# Side-chain edits at a nanobody interface with a DNA polymerase beta domain protein

A surface that mixes nonpolar and charged side chains across helices and strands poses a chemical problem: a binder must bury the nonpolar groups while leaving the polar ones either solvated or paired. The target here was such a surface, on the beta domain protein region of a DNA polymerase from the Terrabacteria group, and the binder was a 118-residue nanobody.

Target sequence: MIEELLVEARQQLLDSELERILPLLEEEYAADAVYLFGSAATGDVHQWSDLDLVIIKETDQRFLDRIKDVIELVQPQVGMDIIVYTPQEFGRLSEERPFVREEILAKSKVLCAK

Starting nanobody sequence: EVQLVESGGGLVQPGGSLRLSCTASGMSSHFKSMGWYRQAPGNQRELAATIYVLGATTYADSVKGRFTISRDKNTVYLQMNSLKPEDTAVYYCHLIESRYPRPDEHYWGQGTQVTVSS

Predicted starting complex, target first:
């Protein structure tokens, strides 16, 4: 089917982008962990699917400055939604919405963790 | 290959405490979570507690406030306080590795018996 070929091509593009950026996030940004969420993580990839990333990093930077630094470093070549939480911030979110966060955590992929 | 070695089960009186431990060997950088499931005779295996790689935890409602899960590197602990007869079960260590885009890989220990009886 044509749609199946487009999805396979998108999957390959997303895989290639992850392969390219993970060393940058792990080694240069020194992330504590990188999670993939969303349709790419659940395997429900469509021809327009993006990468939804949550990065855990100990930092004193302001929320938006973290995101800008990651974007500048990785130079996204696909649609990419990036959020950077400290471990404490992520822990608090899990506590505030335990049912939803437990399901979100269960469906994520761990791209790297130290 | 991931292997899980459990210890700490036993017989205890109601109101007592036990500490389970489980050490994993062969874990990869794709480690997602470790935890404990339990199975009483005649029941399905059910989640008791999970801890994720960065420390987020989940608990079954039946054990909240009494059980505490923690992790030190490749070893997970379950501190079980205020034990009740209904906590009697075989407790299984569980580990998930999650590697994009493959399905999650699940690993199980052989189980350790916890018996709460007067």
């Amino acid at each position: 089917m044509i749609e199946e070929l487009l999805v396979e091509a998108r999957q390959q593009l997303l895989d290639s982008e992850l392969e390219r950026i993970l060393p940058l996030l792990e080694e240069e940004y020194a992330a504590d962990a990188v999670y993939l969420f969303g349709s790419a993580a659940t395997g429900d990839v469509h021809q327009w699917s993006d990468l939804d990333l949550v990065i855990i990093k100990e930092t004193d930077q302001r929320f938006l400055d973290r995101i800008k630094d990651v974007i500048e470093l990785v130079q996204p070549q696909v649609g990419m939604d990036i959020i950077v939480y400290t471990p404490q911030e992520f822990g608090r979110l899990s506590e505030e919405r335990p049912f939803v966060r437990e399901e979100i955590l269960a469906k994520s992929k761990v791209l790297c963790a130290k | 290959e991931v292997q899980l070695v459990e210890s700490g089960g036993g017989l205890v009186q109601p109101g007592g405490s036990l500490r389970l431990s489980c050490t994993a060997s062969g874990m990869s950088s794709h480690f997602k979570s470790m935890g404990w499931y339990r199975q009483a005779p005649g029941n399905q295996r059910e989640l008791a507690a999970t801890i994720y790689v960065l420390g987020a935890t989940t608990y079954a409602d039946s054990v909240k406030g009494r059980f505490t899960i923690s992790r030190d590197k490749n070893t997970v602990y379950l501190q079980m306080n205020s034990l009740k007869p209904e906590d009697t079960a075989v407790y299984y260590c569980h580990l998930i590795e999650s590697r994009y885009p493959r399905p999650d890989e699940h690993y199980w220990g052989q189980g350790t018996q916890v018996t709460v009886s007067s």

All structures, and the effect of every edit, were computed predictions rather than measurements. Residues are numbered sequentially along each chain, not by an antibody scheme. Each design was built on and compared with the baseline, the best design up to that point. The starting nanobody had no reliably predicted binding pose.

## Y100K

For the Y100K variant, predicted affinity declined. The edit replaced an aromatic ring in CDR3 with a flexible cation. Neither version could be placed reliably on the target, so contacts could not explain the decline, and Tyr100 stayed.

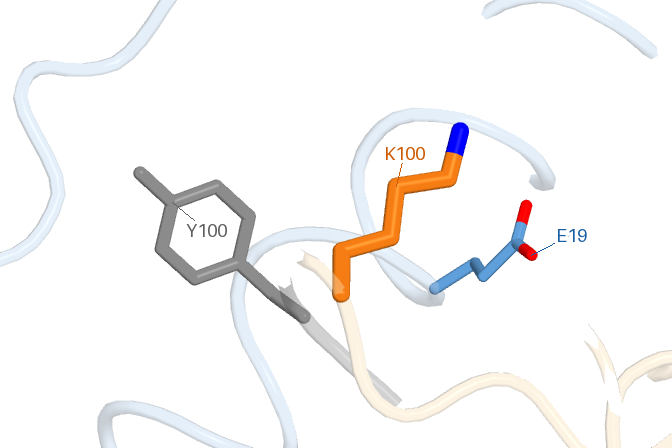
Y100K near target Glu19, with the old binder laid onto the new pose (old side chain gray, new side chain orange, target residues blue). The close-ups each come from a single predicted structure, whose polar contacts are dashed; the text counts only contacts that most of the models share.

## Y52F+Y100R

In the model, Y52F+Y100R made the nanobody bind less tightly. CDR2 lost a hydroxyl and CDR3 again exchanged a ring for a positive charge. The pose remained uncertain, the two effects could not be separated, and neither edit was kept.

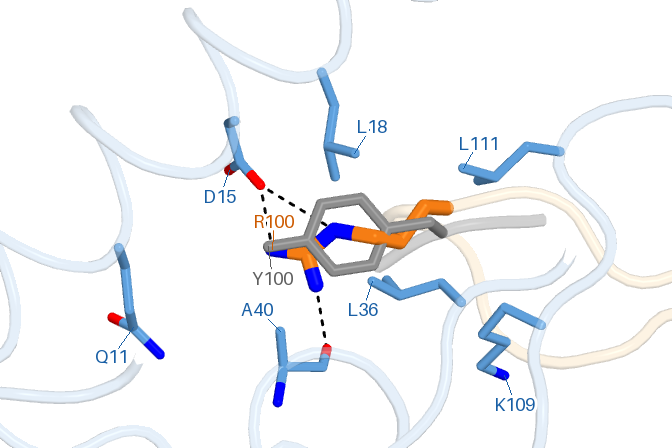
Y100R with target Gln11, Asp15, Leu18, Leu36, Lys109 and Leu111.

## H30I+S98L

The H30I+S98L variant was predicted to bind less strongly than the baseline. Polar side chains in CDR1 and CDR3 became branched hydrocarbons, but no dependable pose emerged from which to read a cause. The starting sequence remained the baseline.

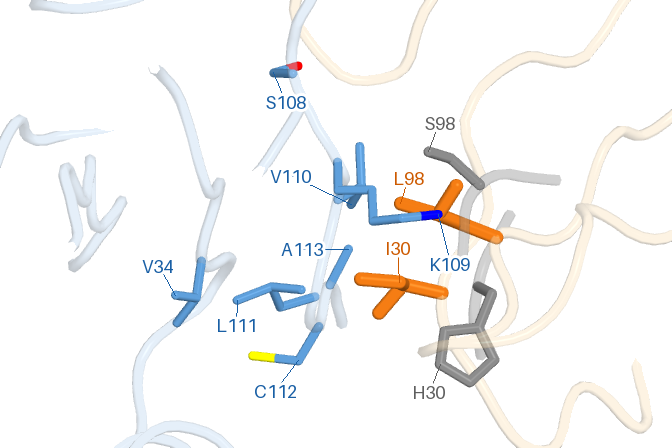
H30I and S98L with target Val34 and Ser108 through Ala113.

## A56L

The model suggested that A56L left affinity higher than before. A credible pose now appeared, with Leu56 of CDR2 resting against target helix residues Phe90, Gly91 and Leu105. Leucine probably reached a nonpolar patch that the alanine methyl was too short to cover. A56L was carried forward.

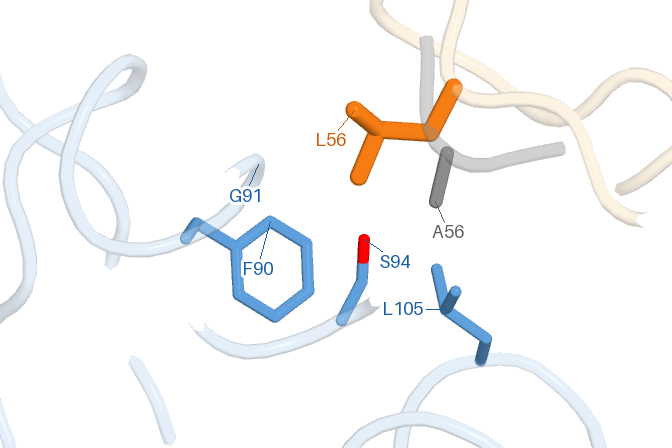
A56L with target Phe90, Gly91, Ser94 and Leu105.

## V53P+R102Y

The V53P+R102Y variant, set against the baseline, was a stronger predicted binder. In CDR2, Val53 had touched target Tyr35 and Ala113, whereas Pro53 touched only Ala113. CDR3 position 102 kept its backbone hydrogen bond to target Lys109.

The gains lay elsewhere: binder Ser29 formed a main-chain hydrogen bond with the backbone of target Ala113, binder His30 bonded to the backbone of target Leu111, and binder Ser98 met target Lys109. Proline may have stiffened its loop favorably, although neither edit was tested alone. Both entered the baseline.

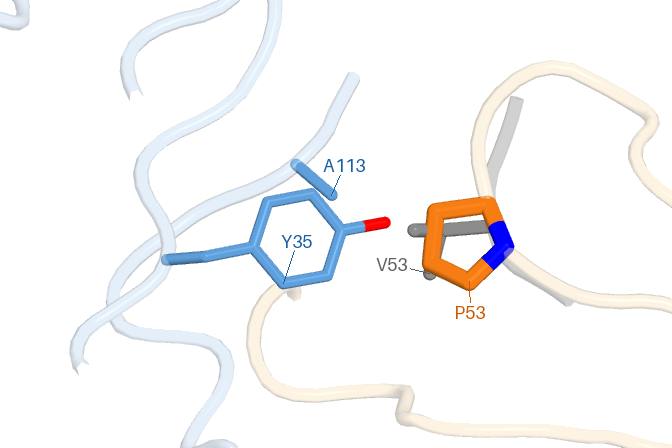
V53P with target Tyr35 and Ala113.

## L56P+D104V

For L56P+D104V, the predicted outcome was a large loss of affinity. Binder Leu56 had covered target Phe90 and Gly91, and Asp104 of CDR3 had formed a salt bridge with target Lys109. The variant had no trustworthy pose. Proline shortens the side chain and restricts the backbone, and valine cannot pair with a charge, so either could have contributed. Both were discarded.

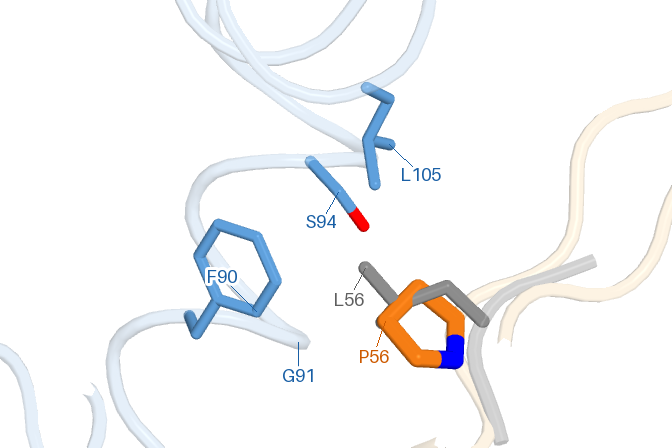
L56P with target Phe90, Gly91, Ser94 and Leu105.

## S29G+L54A

For the S29G+L54A variant, computed affinity improved. Gly29 in CDR1 gave up the backbone bond to target Ala113. In CDR2, Leu54 had lain against target Asp32, Ala33 and Ile56, of which Ala54 retained only Ile56.

Binder His30 and Phe31 gained packing against target Val110 and Ala113, respectively, and binder Lys32 moved a hydrogen bond from the backbone of target Ala106 to that of Ile104. Binder Ser98 lost its packing, and Tyr102 its hydrogen bond, with target Lys109. The smaller residues may have let CDR1 settle differently against the target. Both edits were carried forward.

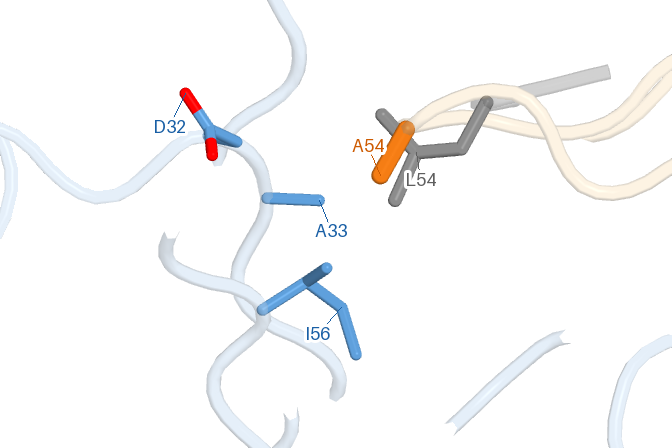
L54A with target Asp32, Ala33 and Ile56.

## Y52N+P53F

As modelled, Y52N+P53F made binding much weaker. Tyr52 in CDR2 had leaned on target Ile104 and Leu105, but Asn52 only grazed Leu105. Binder Phe53 kept the contacts Pro53 now made with target Tyr35 and Val110, while exchanging Ala113 for Leu105.

The pose shifted. Despite some new contacts, binder Phe31 left target Ala113, and binder Lys32 lost its bonds to the backbone of target Ile104 and Leu105. Moving aromatic bulk along the loop apparently disturbed the fit, and the baseline was retained.

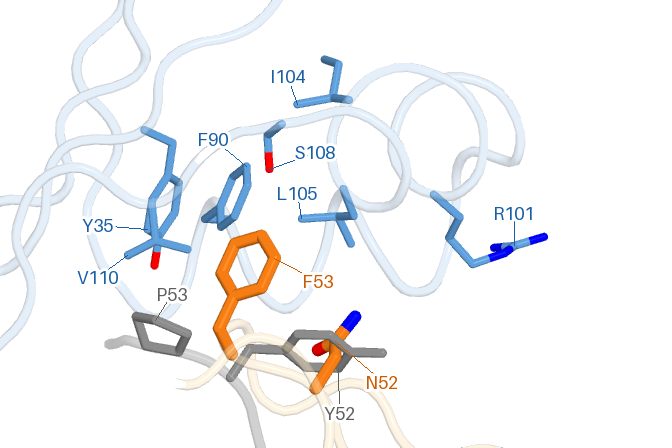
Y52N and P53F with target Tyr35, Ile104, Leu105 and Val110.

## H30N+H106D

The H30N+H106D variant was expected to bind about as strongly as the baseline. His30 in CDR1 had contacted target Val110 and Leu111 and bonded to the Leu111 backbone. Its replacement, Asn30, bonded to the backbone of both and lay against target Val110 and Cys112, suggesting that an amide could stand in for imidazole. CDR3 position 106 made no lasting contact in either form. The pair was not adopted.

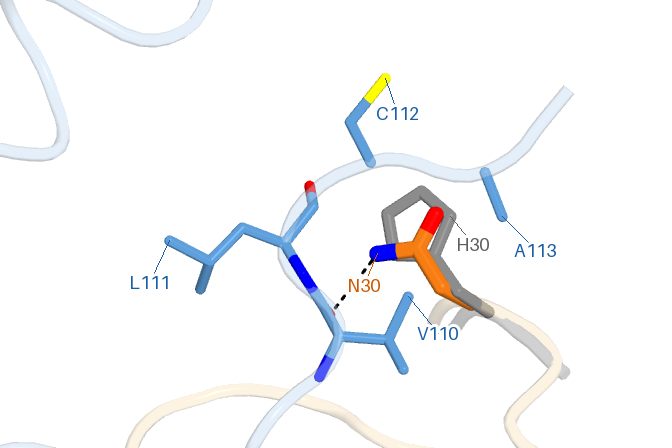
H30N with target Val110, Leu111, Cys112 and Ala113.

## L56G+Y102K

The model indicated that L56G+Y102K lowered affinity. Binder Leu56 had by now settled on target Phe90 and Ser94, whereas Gly56 merely brushed Gly91. Binder Lys102 regained a backbone bond to target Lys109, but CDR1 lost contacts with target Ile104, Leu105 and Ala113 while gaining Ala106. Removal of the leucine was a plausible cause, given A56L, but was not isolated. Neither edit was kept.

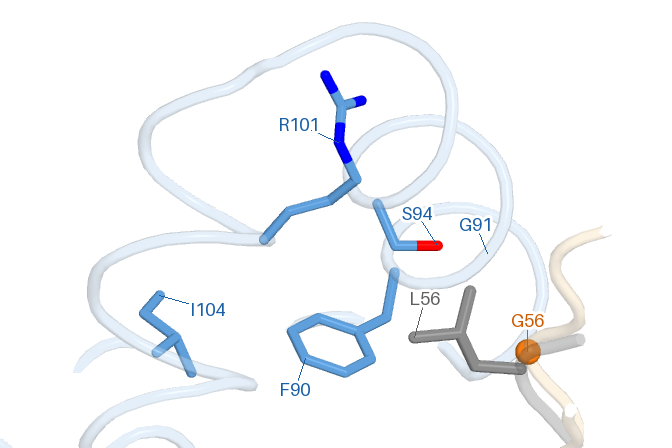
L56G with target Phe90, Gly91, Ser94, Arg101 and Ile104.

## Y52K+S98G

Against the baseline, Y52K+S98G was a far weaker predicted binder. Binder Tyr52 had covered target Ile104 and Leu105, and binder Ser98 had touched target Val110 and bonded to its backbone. No reliable pose survived. A charge facing aliphatic side chains, or the loss of the serine hydroxyl, could explain this. The baseline stood.

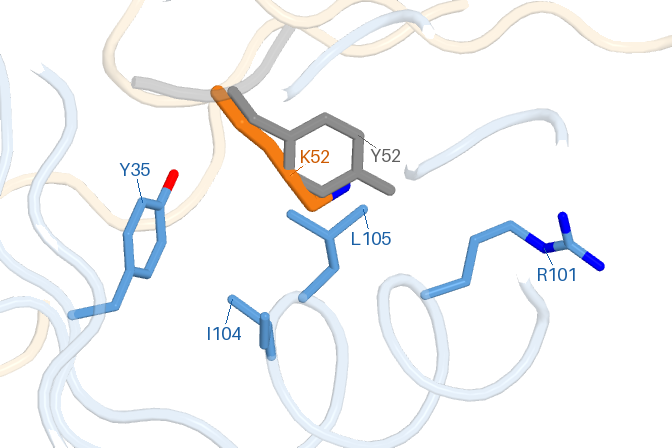
Y52K with target Tyr35, Arg101, Ile104 and Leu105.

## P53M+Y102Q

For P53M+Y102Q, the prediction was a steep loss of affinity. Binder Pro53 had fitted against target Tyr35, Val110 and Ala113, but the longer Met53 contacted only Ala113. Binder Gln102 made a backbone bond to target Lys109, while CDR1 rearranged as it had with L56G+Y102K. A flexible chain may have suited this spot less well than a compact ring. Both edits were dropped.

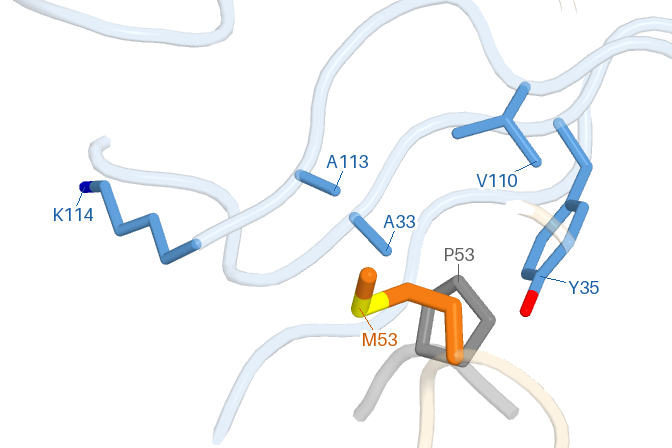
P53M with target Ala33, Tyr35, Val110, Ala113 and Lys114.

## H30N

For H30N alone, predicted affinity held steady. Binder Asn30 again bonded to the backbone of target Val110 and Leu111, and its packing moved from Leu111 to Cys112 while retaining Val110. This implied that H106D had also been roughly neutral. His30 remained in the baseline.

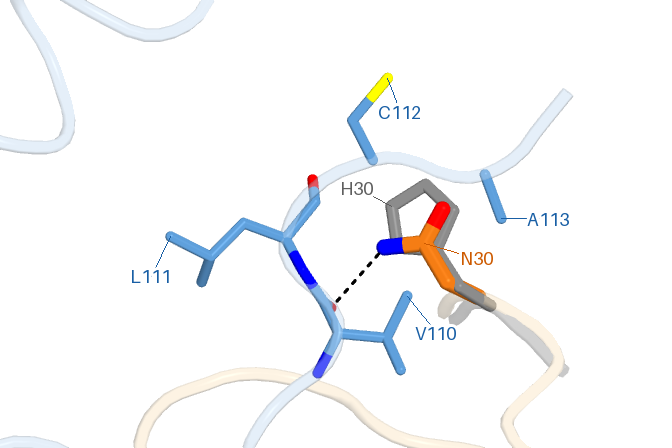
H30N beside target Val110 through Ala113.

## K32D+Y100K

In the calculation, K32D+Y100K made the nanobody bind far less tightly. Lys32 of CDR1 had hydrogen-bonded to the backbone of target Ile104, Leu105 and Ser108. Binder Tyr100 had bonded to target Gln11 and Asp15 and nestled among Asp15, Leu18, Leu36, Lys109 and Leu111.

The variant could not be placed with confidence. Aspartate cannot donate hydrogen bonds to carbonyls as lysine does, and lysine lacks the broad face of tyrosine, so both edits may have done harm. Neither was retained.

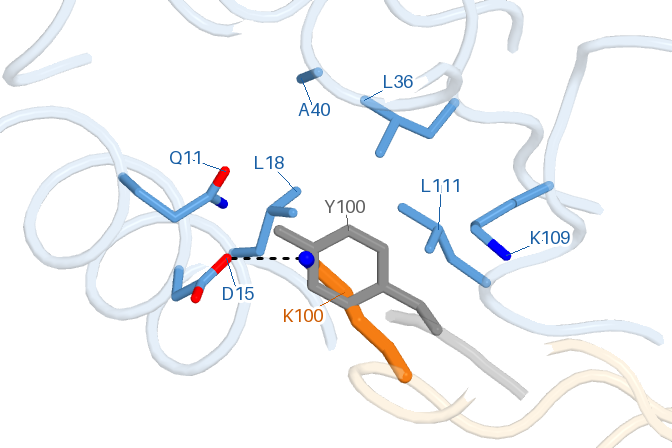
Y100K with target Gln11, Asp15, Leu18, Leu36, Lys109 and Leu111.

## P53R+Y100F

The P53R+Y100F variant was predicted to bind much less strongly than the baseline, and its pose became uncertain. Arginine introduced a long cation where binder Pro53 had met target Tyr35, Val110 and Ala113. Binder Phe100 kept the ring but lacked the hydroxyl for bonding to target Gln11 and Asp15. The cost of that hydroxyl alone remained unknown, and both edits were rejected.

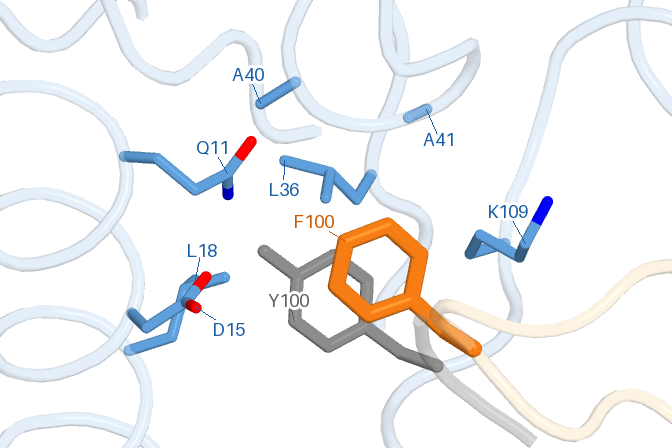
Y100F, with the variant laid onto the earlier design's pose, near target Gln11, Asp15, Leu18 and Leu36.

## A54M+T57E

The model suggested that A54M+T57E left affinity lower than before. In CDR2, Ala54 had touched target Ile56, and Thr57 had only skimmed target Arg101. The variant took a different pose, with binder Met54 among target Val54, Tyr85, Phe90, Leu93, Phe99, Val100 and Ile104, and binder Glu57 in a salt bridge with target Arg97. These attractive local contacts apparently did not repay the loss of the earlier arrangement. The baseline was unchanged.

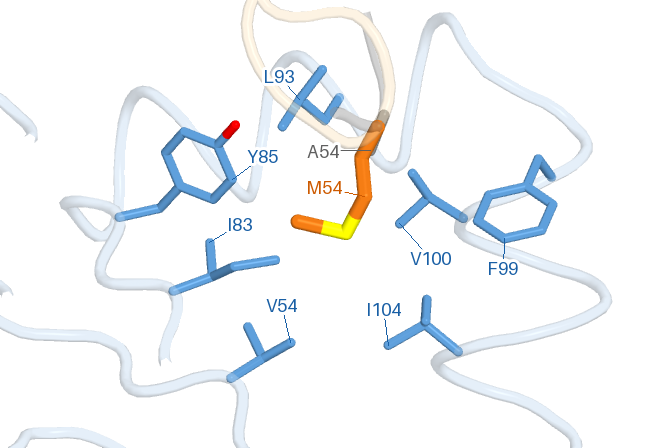
A54M, with the old binder laid onto the new pose, near target Val54, Tyr85, Leu93, Phe99 and Ile104.

## H30F+D104W

Compared with the baseline, H30F+D104W was a much weaker binder in the prediction. Binder Phe30 spread over target Val110 through Ala113 but lost the histidine's bond to the Leu111 backbone. Binder Asp104 had by now been marginal to the interface, whereas Trp104 lay along target Ala106, Lys107 and Ser108 and bonded to the Ser108 backbone.

Binder Phe31, Lys32 and Tyr52 lost packing against target Ala113, Leu105 and Ile104, respectively. The larger rings may have gained contact at their neighbors' expense, and they were not kept.

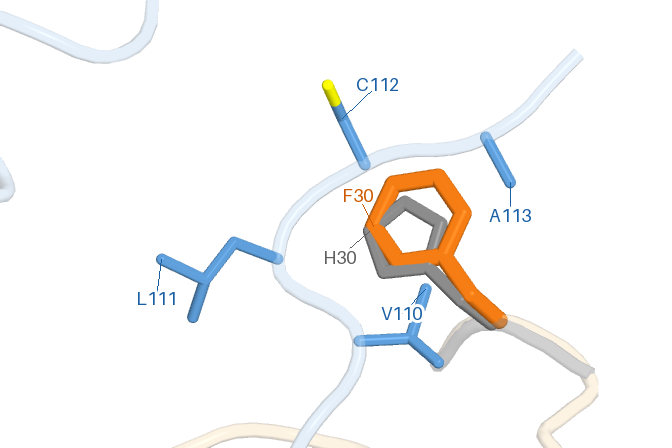
H30F with target Val110, Leu111, Cys112 and Ala113.

## I96L

For I96L, the predicted outcome was essentially unchanged affinity. Both isomers at this CDR3 position made only glancing contact with target Leu105, which probably explains why the branching mattered little. Ile96 was retained.

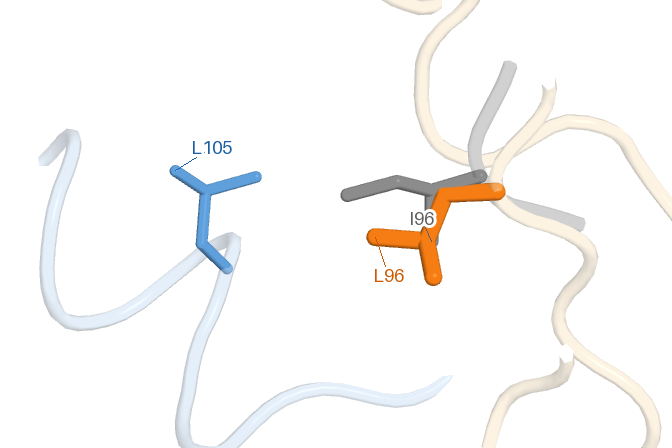
I96L with target Leu105.

## The final design and what the target favored

The best design was the one reached with S29G+L54A, which carried S29G+V53P+L54A+A56L+R102Y in all. It was predicted to bind far better than the start, with a confidently modelled interface.

Final nanobody sequence: EVQLVESGGGLVQPGGSLRLSCTASGMSGHFKSMGWYRQAPGNQRELAATIYPAGLTTYADSVKGRFTISRDKNTVYLQMNSLKPEDTAVYYCHLIESRYPYPDEHYWGQGTQVTVSS

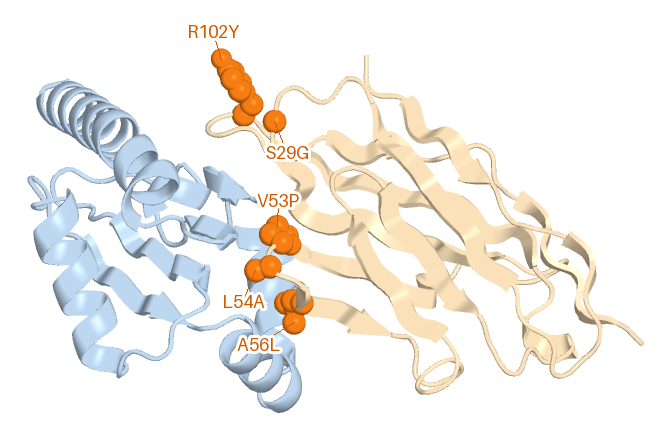
The final complex, with the target pale blue, the binder pale orange and side chains that differ from the start as orange spheres.

In CDR2, the predictions favored nonpolar side chains of particular sizes. Leu56, against target Phe90 and Ser94, was the only gain traced to a single edit. Paired edits pointed to an aromatic Tyr52 over target Ile104 and Leu105, a compact Pro53 against target Tyr35, Val110 and Ala113, and a small Ala54 beside target Ile56.

Along the target's exposed backbone, the predictions favored hydrogen-bond donors: histidine or asparagine at binder position 30 for target Leu111, binder Lys32 for target Ile104, Leu105 and Ser108, and binder Ser98 for target Val110. Binder Tyr100 combined ring packing with bonds to target Gln11 and Asp15, and every design that replaced it fared worse. Binder Phe31, Thr58 and framework Arg71 contacted target Ala113, Arg101 and Lys114, respectively, but were never varied.

The predictions disfavored designs with long or bulky residues at binder positions 53 and 54, glycine or proline at 56, nonpolar residues at 30, an acid at 32, or replacements for Tyr52, Ser98 or Tyr100, although most of this evidence came from paired edits. Overall, they favored keeping these positions engaged together over enlarging the contact made by any one side chain.